Scientist: The target is pseudouridine synthase from Winogradskyella: MENAYYKIYKPYGYLSQFVNNQNRRKNKKLLSEIYNLSESIMAVGRLDEKSEGLLLLTTDGKFSNHITSSKIEKEYHVMVDGLITNEQIEILKGGVEISVNGKPYHTKPCSAELLKDTSHIVERFVRDEKHGPTSWLKITLKEGKFRQVRKMTAKIGFPTLRLVRVRIGNYYLEDMKPEDIKTISY

The starting minibinder is: QRRSGPSDEEYSREYILRQWREDDEDDRERVRQELEQQMRRSGRRLSPRELQEEEDEMLNRLYN

Here is the predicted structure of the unmutated complex.
């Protein structure tokens, strides 16, 4: 059997897993509820349960290890609480101090900018307008610490409300909609 | 008439951040259990400190 390689649009609210191995299983939504694929299918890394967008799937452990162990660029489109300015974007680009596993970590320089055209982003209700304005930015990282994007925006006063991964290296989300699946090449 | 429950607050900044904090703890617990299963299969034994370090590394690698 040849290996399989896919990209999906992971919907909000699903774990990036096909099985849940917790001893006392909680009622969590899994990818196996959406996709009927090979028993050996695995997600390549994980998106947070409440994150969205590009997730790669494969039966090939070497591909998975390559993507998760390499310093491959990942790009995110991020809705934040408040109206983030170019000055605050410059702070993100230069790096900020966040807490990773209880220890201080200064993030590496990264690319970021205001995202003015959001017509390509799939709509999802987040909150009523009465809770204040929101804005969007895009950010590209070559590093990844647990919850890094969310911690970075929170640190500068603009907590993340939506987090959509749109690129992993040369793999792109493009115009995919939630739950879409496409074959990719390796 | 006063509405029962916190419906207006369910999508506030504070509510959303609290939900993510709870998710962080769930993910950490899940990764710890995965790592413990891995150790049982391989026969590896780690000290509590080593286990914490492996858990942290696994979280960073997976949720990159």

All structures and binding outcomes here are computed predictions, not experimental measurements.

The first round combines binder swaps p.Arg13Asp and p.Tyr63Glu. Arg13 salt-bridges target Asp81, while Tyr63 contacts target Arg46 and Phe146. What happens?

Colleague: The calculation strongly disfavors the pair, and no reliable pose emerges. Charge reversal near Asp81 or loss of aromatic packing could be responsible.

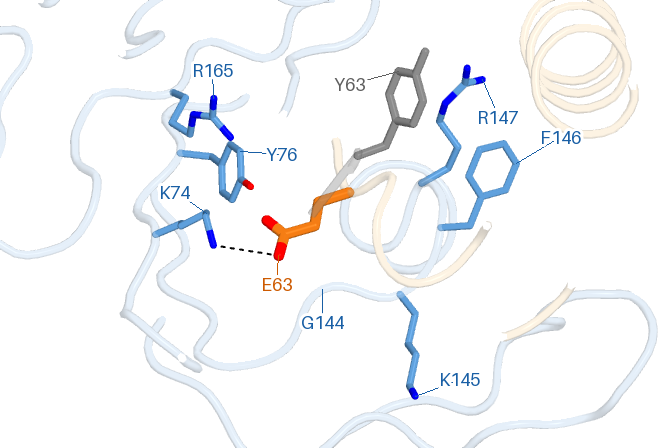
Binder p.Tyr63Glu near target Phe146 and Arg147, with the old side chain gray, the new orange and target residues blue. In every panel, a dashed line is a polar contact in that particular model; some don't hold up in repeat predictions, and the text doesn't count them.

Scientist: What about p.Glu9Asp and p.Arg28Leu? Glu9 has no steady partner; Arg28 hydrogen-bonds to target Asn101.

Colleague: Essentially no change, so the start remains the current lead. Leu28 loses that bond, which seems dispensable.

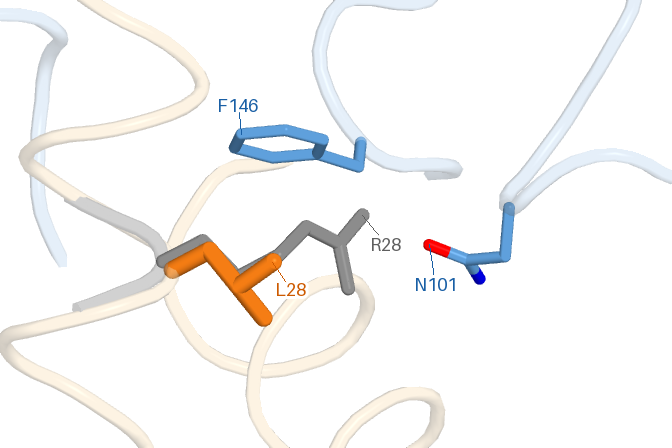
Binder p.Arg28Leu near target Asn101 and Phe146.

Scientist: Next come p.Trp20Phe, p.Arg30Phe, p.Arg61Leu and p.Leu62Glu. The old residues touch target Arg150, Gln22, Thr68 and Arg46, respectively.

Colleague: These are heavily disfavored, with no dependable pose. Removing binder Arg61's hydrogen bonds or Leu62's packing might hurt, but neither is isolated.

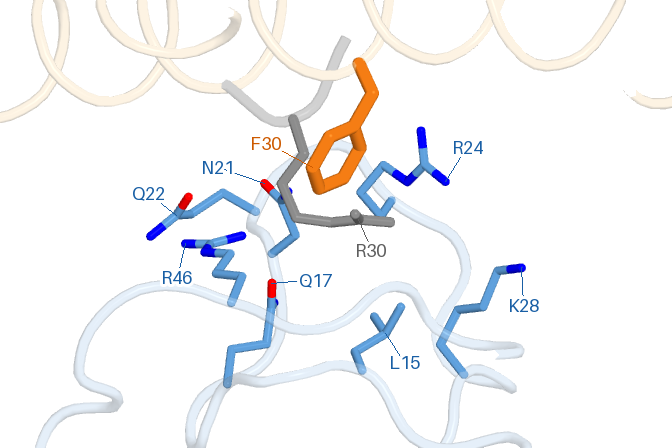
Binder p.Arg30Phe near target Leu15, Gln22 and Lys28.

Scientist: And p.Asp23Met with p.Asn64Leu? Asp23 salt-bridges target Lys50; the terminal Asn64 rests against target Lys74 and Gly144.

Colleague: Strongly disfavored, again without a trustworthy pose. Hydrophobic side chains may suit these polar sites poorly.

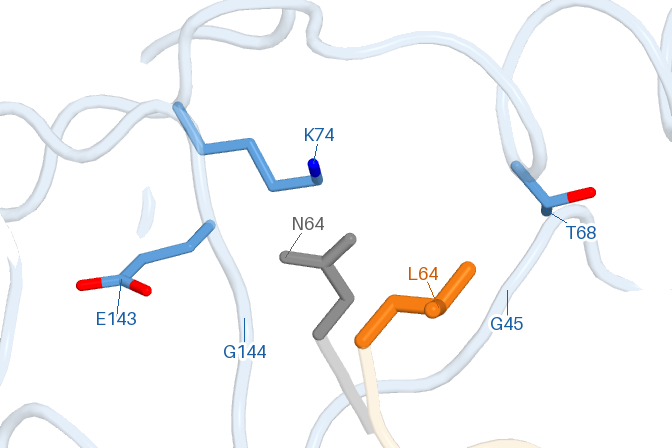
Binder p.Asn64Leu near target Lys74 and Gly144.

Scientist: How about p.Asp23Ser, at that Lys50 bridge, and p.Arg61Lys, where arginine hydrogen-bonds to target Asn65 and Thr68?

Colleague: The calculation disfavors them. Lys61 bonds to target Asn65 and Ser69, but Ser23 only grazes the target, so the missing bridge is a plausible cause.

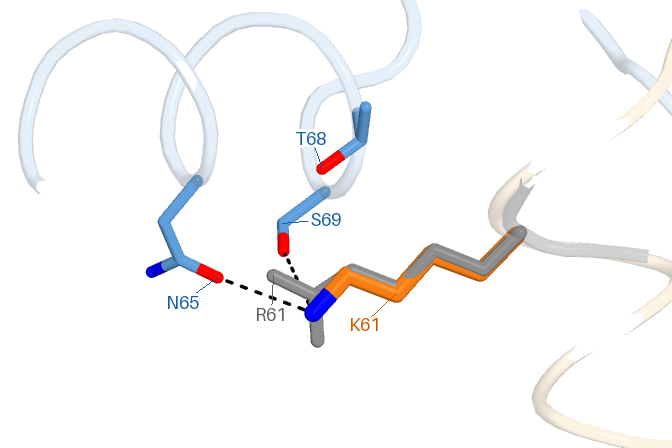
Binder p.Arg61Lys near target Asn65, Thr68 and Ser69.

Scientist: Now p.Trp20Gln and p.Leu51Phe. Trp20, in the first helix, lies against target Arg150 and Thr160; Leu51, in the second, has no steady partner.

Colleague: This pair is favored and becomes the current lead. Gln20 only brushes those residues and Phe51 stays off the interface, while binder Ile16 gains contact with target Asp81. Shedding tryptophan's bulk may let the helix settle, though either swap could contribute.

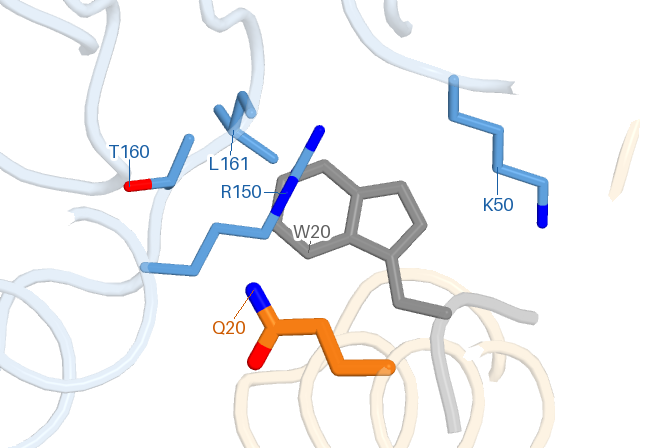
Binder p.Trp20Gln near target Arg150 and Thr160.

Scientist: Then p.Ser7Pro, p.Asp26Glu, p.Asp27Thr and p.Asn60Asp? Ser7 grazes target His131, Asp26 bridges target Lys26 and Lys28, Asp27 bridges target Arg147, and Asn60 bonds to target Phe146's backbone.

Colleague: The calculation is indifferent, so none is kept. Glu26 retains the Lys28 bridge, Thr27 hydrogen-bonds to Arg147, and Asp60 adds a bond to target Asn101. Gains and losses may cancel.

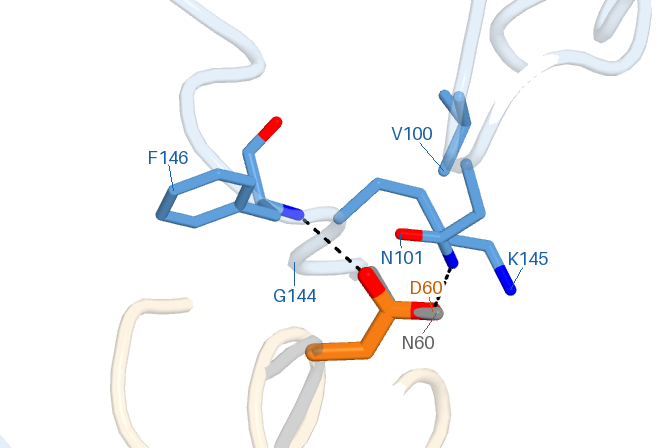
Binder p.Asn60Asp near target Asn101, Lys145 and Phe146.

Scientist: Consider p.Tyr11Asp, p.Glu29Tyr, p.Asp56His and p.Asn64Ala. On the target, the originals respectively contact Arg127, skim Arg24, touch Asn101 and hydrogen-bond to Lys74.

Colleague: About level; the current lead stays. Asp11 disengages, His56 still touches Asn101, and Ala64 keeps a backbone bond to target Arg165. Asparagine's amide appears optional there.

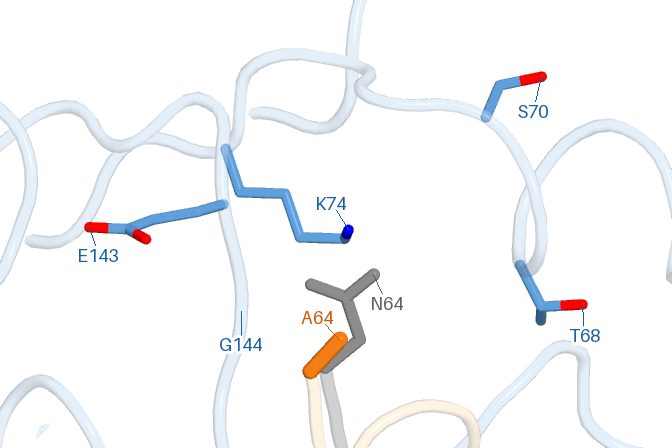
Binder p.Asn64Ala near target Lys74 and Gly144.

Scientist: What of p.Asp26Ser, p.Arg30Ile, p.Asp56Ser and p.Tyr63Asn? The outgoing residues meet target Lys28, Gln22, Asn101 and Arg46, in that order.

Colleague: They are sharply disfavored. The pose shifts, and target Arg46 loses its bonds to binder positions 34, 62 and 63. Tyrosine may help hold that cluster together, although the other swaps cloud the picture.

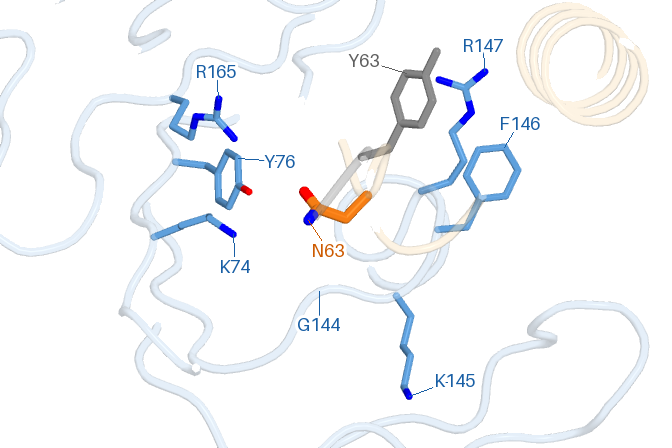
Binder p.Tyr63Asn near target Gly144, Phe146 and Arg147.

Scientist: This round brings p.Glu10Pro, p.Tyr11Gly, p.Arg13Tyr and p.Asp27Ile. Glu10 lacks a steady partner, Tyr11 touches target Arg127 and His131, and Arg13 touches target Pro159. Asp27 bridges target Arg147 but sits near target Asp48.

Colleague: The calculation favors this set, making it the current lead. Pro10 and Gly11 form backbone hydrogen bonds to His131 and Arg127, respectively, and Tyr13 stays on Pro159. Ile27 nestles against target Asp48, Phe146 and Arg147. Trading repulsion between acids for packing may help, as may a reshaped loop, but their shares are unknown.

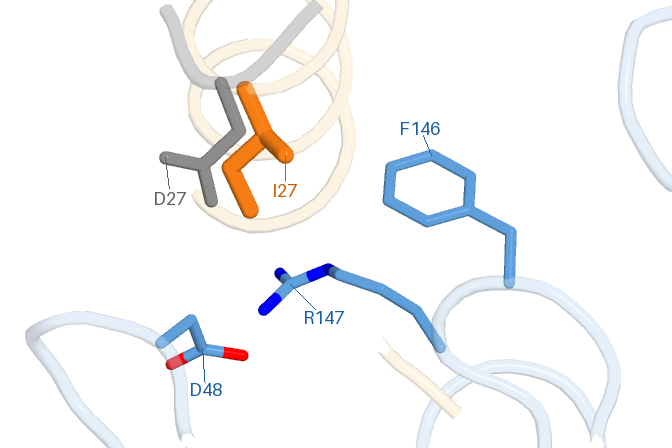
Binder p.Asp27Ile near target Asp48, Phe146 and Arg147.

Scientist: Next are p.Glu9Gln, p.Gln19Phe, p.Arg28Lys and p.Asn64Gln. Glu9 now bridges target Lys130; the others hydrogen-bond to target Lys50, Asn101 and Lys74, respectively.

Colleague: Disfavored by a wide margin. The binder adopts a different pose, where Lys28 and Gln64 keep those partners but Gln9 and Phe19 lose theirs. The lost polar contacts may have helped orient it.

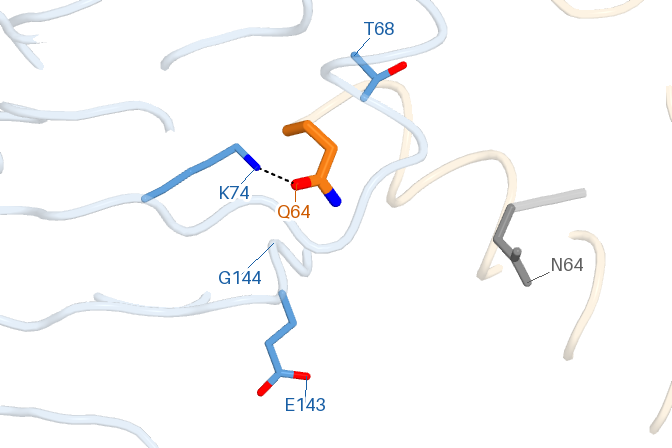
Binder p.Asn64Gln near target Thr68 and Lys74, with the old binder overlaid on the new pose.

Scientist: And p.Asp23Thr, p.Asp26His, p.Asn60Tyr and p.Leu62Pro? Asp23 bridges target Lys50, Asp26 is now unengaged, Asn60 bonds to target Phe146's backbone, and Leu62 contacts target Arg46.

Colleague: The calculation strongly disfavors them. Pro62 preserves the Arg46 contacts, but Thr23 loses the bridge and Tyr60 trades its bond for packing. Those polar losses are likely costs.

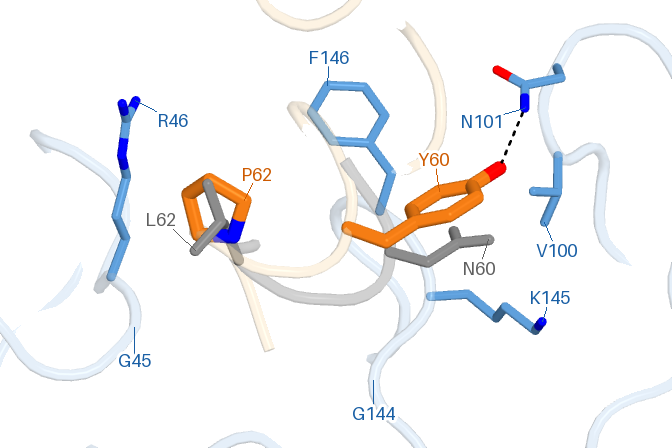
Binder p.Asn60Tyr and p.Leu62Pro near target Arg46, Lys145 and Phe146.

Scientist: What about p.Glu9Asp and p.Asp26Glu? Only Glu9 has steady partners, target Lys130 and His131.

Colleague: A near tie, and neither is retained. The shorter Asp9 loses its salt bridge while the longer Glu26 gains one with target Lys28, perhaps compensating.

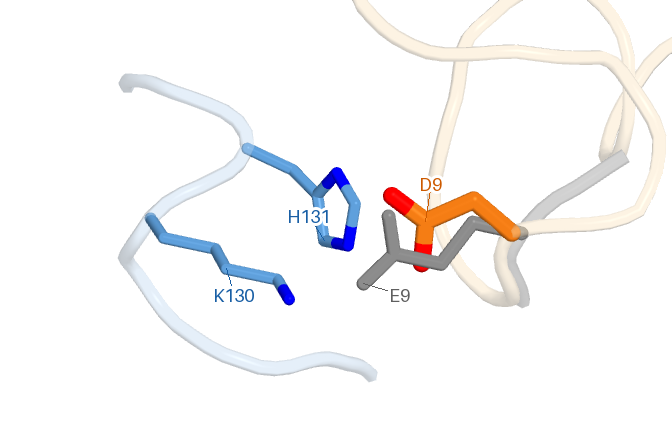
Binder p.Glu9Asp near target Lys130 and His131.

Scientist: Now p.Arg3His, p.Arg28Trp, p.Asp56Leu and p.Leu59Phe. Arg3 is unengaged, Arg28 and Asp56 contact target Asn101, and Leu59 leans on target Phe146.

Colleague: This combination is heavily disfavored. Trp28 and Phe59 both meet Phe146, while binder Asn60 loses its bond there and Leu56 leaves Asn101. Two added aromatics may crowd the site.

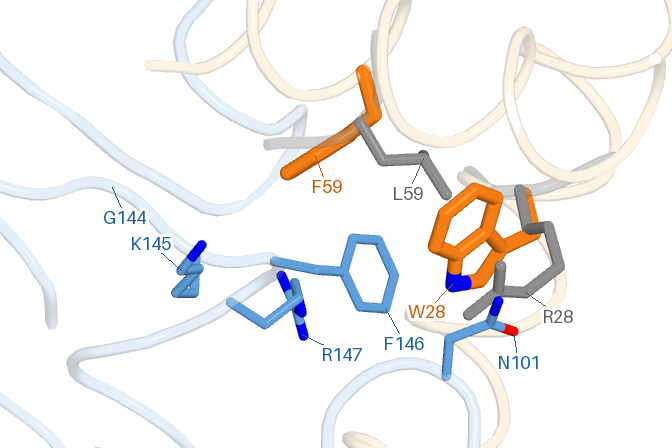
Binder p.Leu59Phe and p.Arg28Trp near target Asn101 and Phe146.

Scientist: How does p.Asp26Glu fare with p.Glu55Lys? Neither original steadily touches the target.

Colleague: No real difference, so the current lead stands. Lys55 stays unengaged. Glu26 bridges target Lys28 but approaches target Glu49, whose like charge may offset the gain.

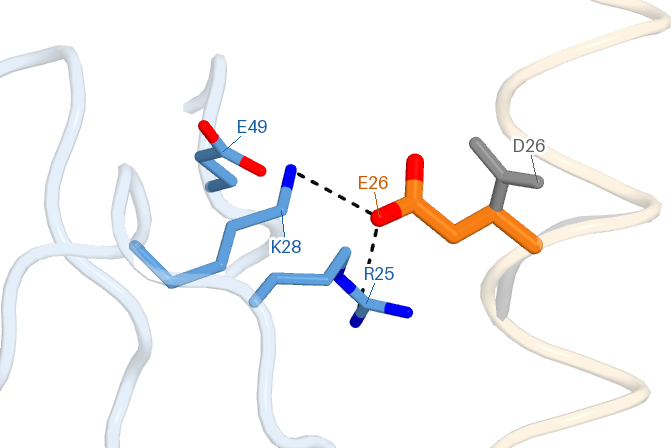
Binder p.Asp26Glu near target Lys28 and Glu49.

Scientist: Then p.Tyr13Phe, p.Asp23Tyr, p.Arg28Ser and p.Asn64Glu? The existing target partners include Pro159, Lys50, Asn101 and Lys74, respectively.

Colleague: Strongly disfavored. Phe13 keeps its packing, but Tyr23 replaces a salt bridge with a hydrogen bond, and Ser28 leaves Asn101. Glu64 moves beside target Asp48, where repulsion probably adds to the cost.

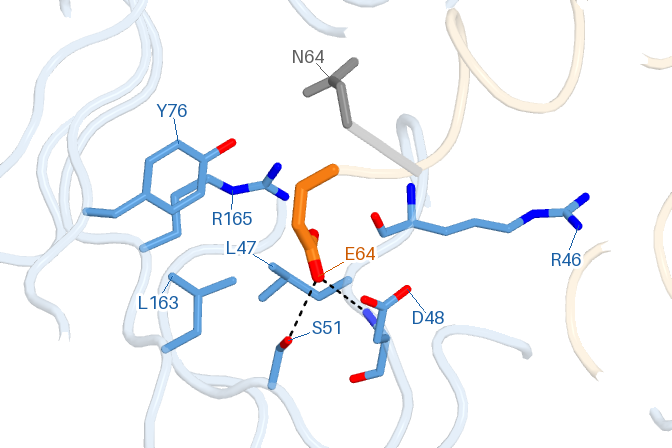
Binder p.Asn64Glu near target Asp48, Ser51 and Leu163.

Scientist: And p.Glu9Thr, p.Asp23Trp, p.Gln37Arg and p.Asn60Gln? The acids bridge target Lys130 and Lys50; the amides bond to the backbones of target Asn21 and Phe146.

Colleague: The calculation sharply disfavors these. Gln60 keeps its bond, but Arg37 does not, and both bridges vanish. Trp23's broad packing apparently cannot compensate.

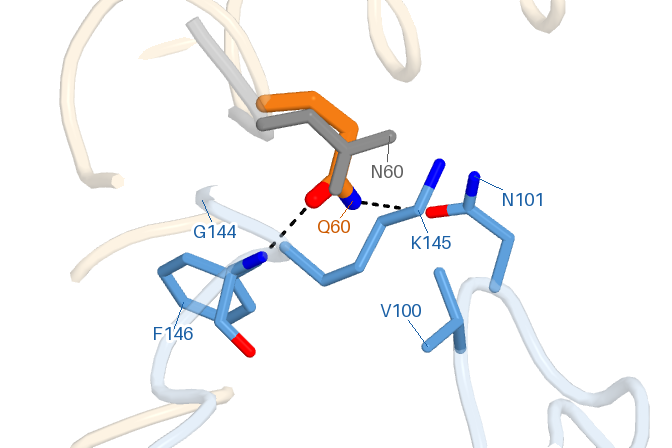
Binder p.Asn60Gln near target Lys145 and Phe146.

Scientist: Which design comes out best overall?

Colleague: The round ten design, favored over the start and with a confidently predicted interface. It carries p.Glu10Pro, p.Tyr11Gly, p.Arg13Tyr, p.Trp20Gln, p.Asp27Ile and p.Leu51Phe: QRRSGPSDEPGSYEYILRQQREDDEDIRERVRQELEQQMRRSGRRLSPREFQEEEDEMLNRLYN

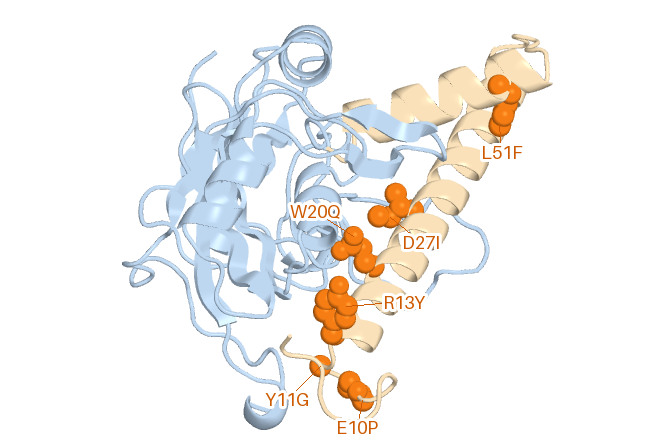
The final complex, with the target pale blue, the binder pale orange and side chains changed from the start as orange spheres.

Scientist: What does this target want from a binder?

Colleague: The predictions favor a nonpolar patch surrounded by polar contacts, though grouped swaps make each position's role an inference. Binder Ile27, Leu59 and Tyr63 cover target Phe146, while binder Glu34, Leu62 and Tyr63 hold target Arg46. Acids at binder positions 9, 23 and 24 pair with target Lys130, Lys50 and Arg147. The favored design also has Tyr13 and Ile16 against target Pro159, glutamine at 20, a small polar residue at 60, and a proline-glycine loop that bonds through its backbone.

Binder position 26 tolerates either acid, and 64 accepts asparagine or alanine. The calculation disfavors every set that replaces binder Asp23, Arg30, Arg61, Leu62 or Tyr63, enlarges residue 64, or adds aromatic bulk against target Phe146.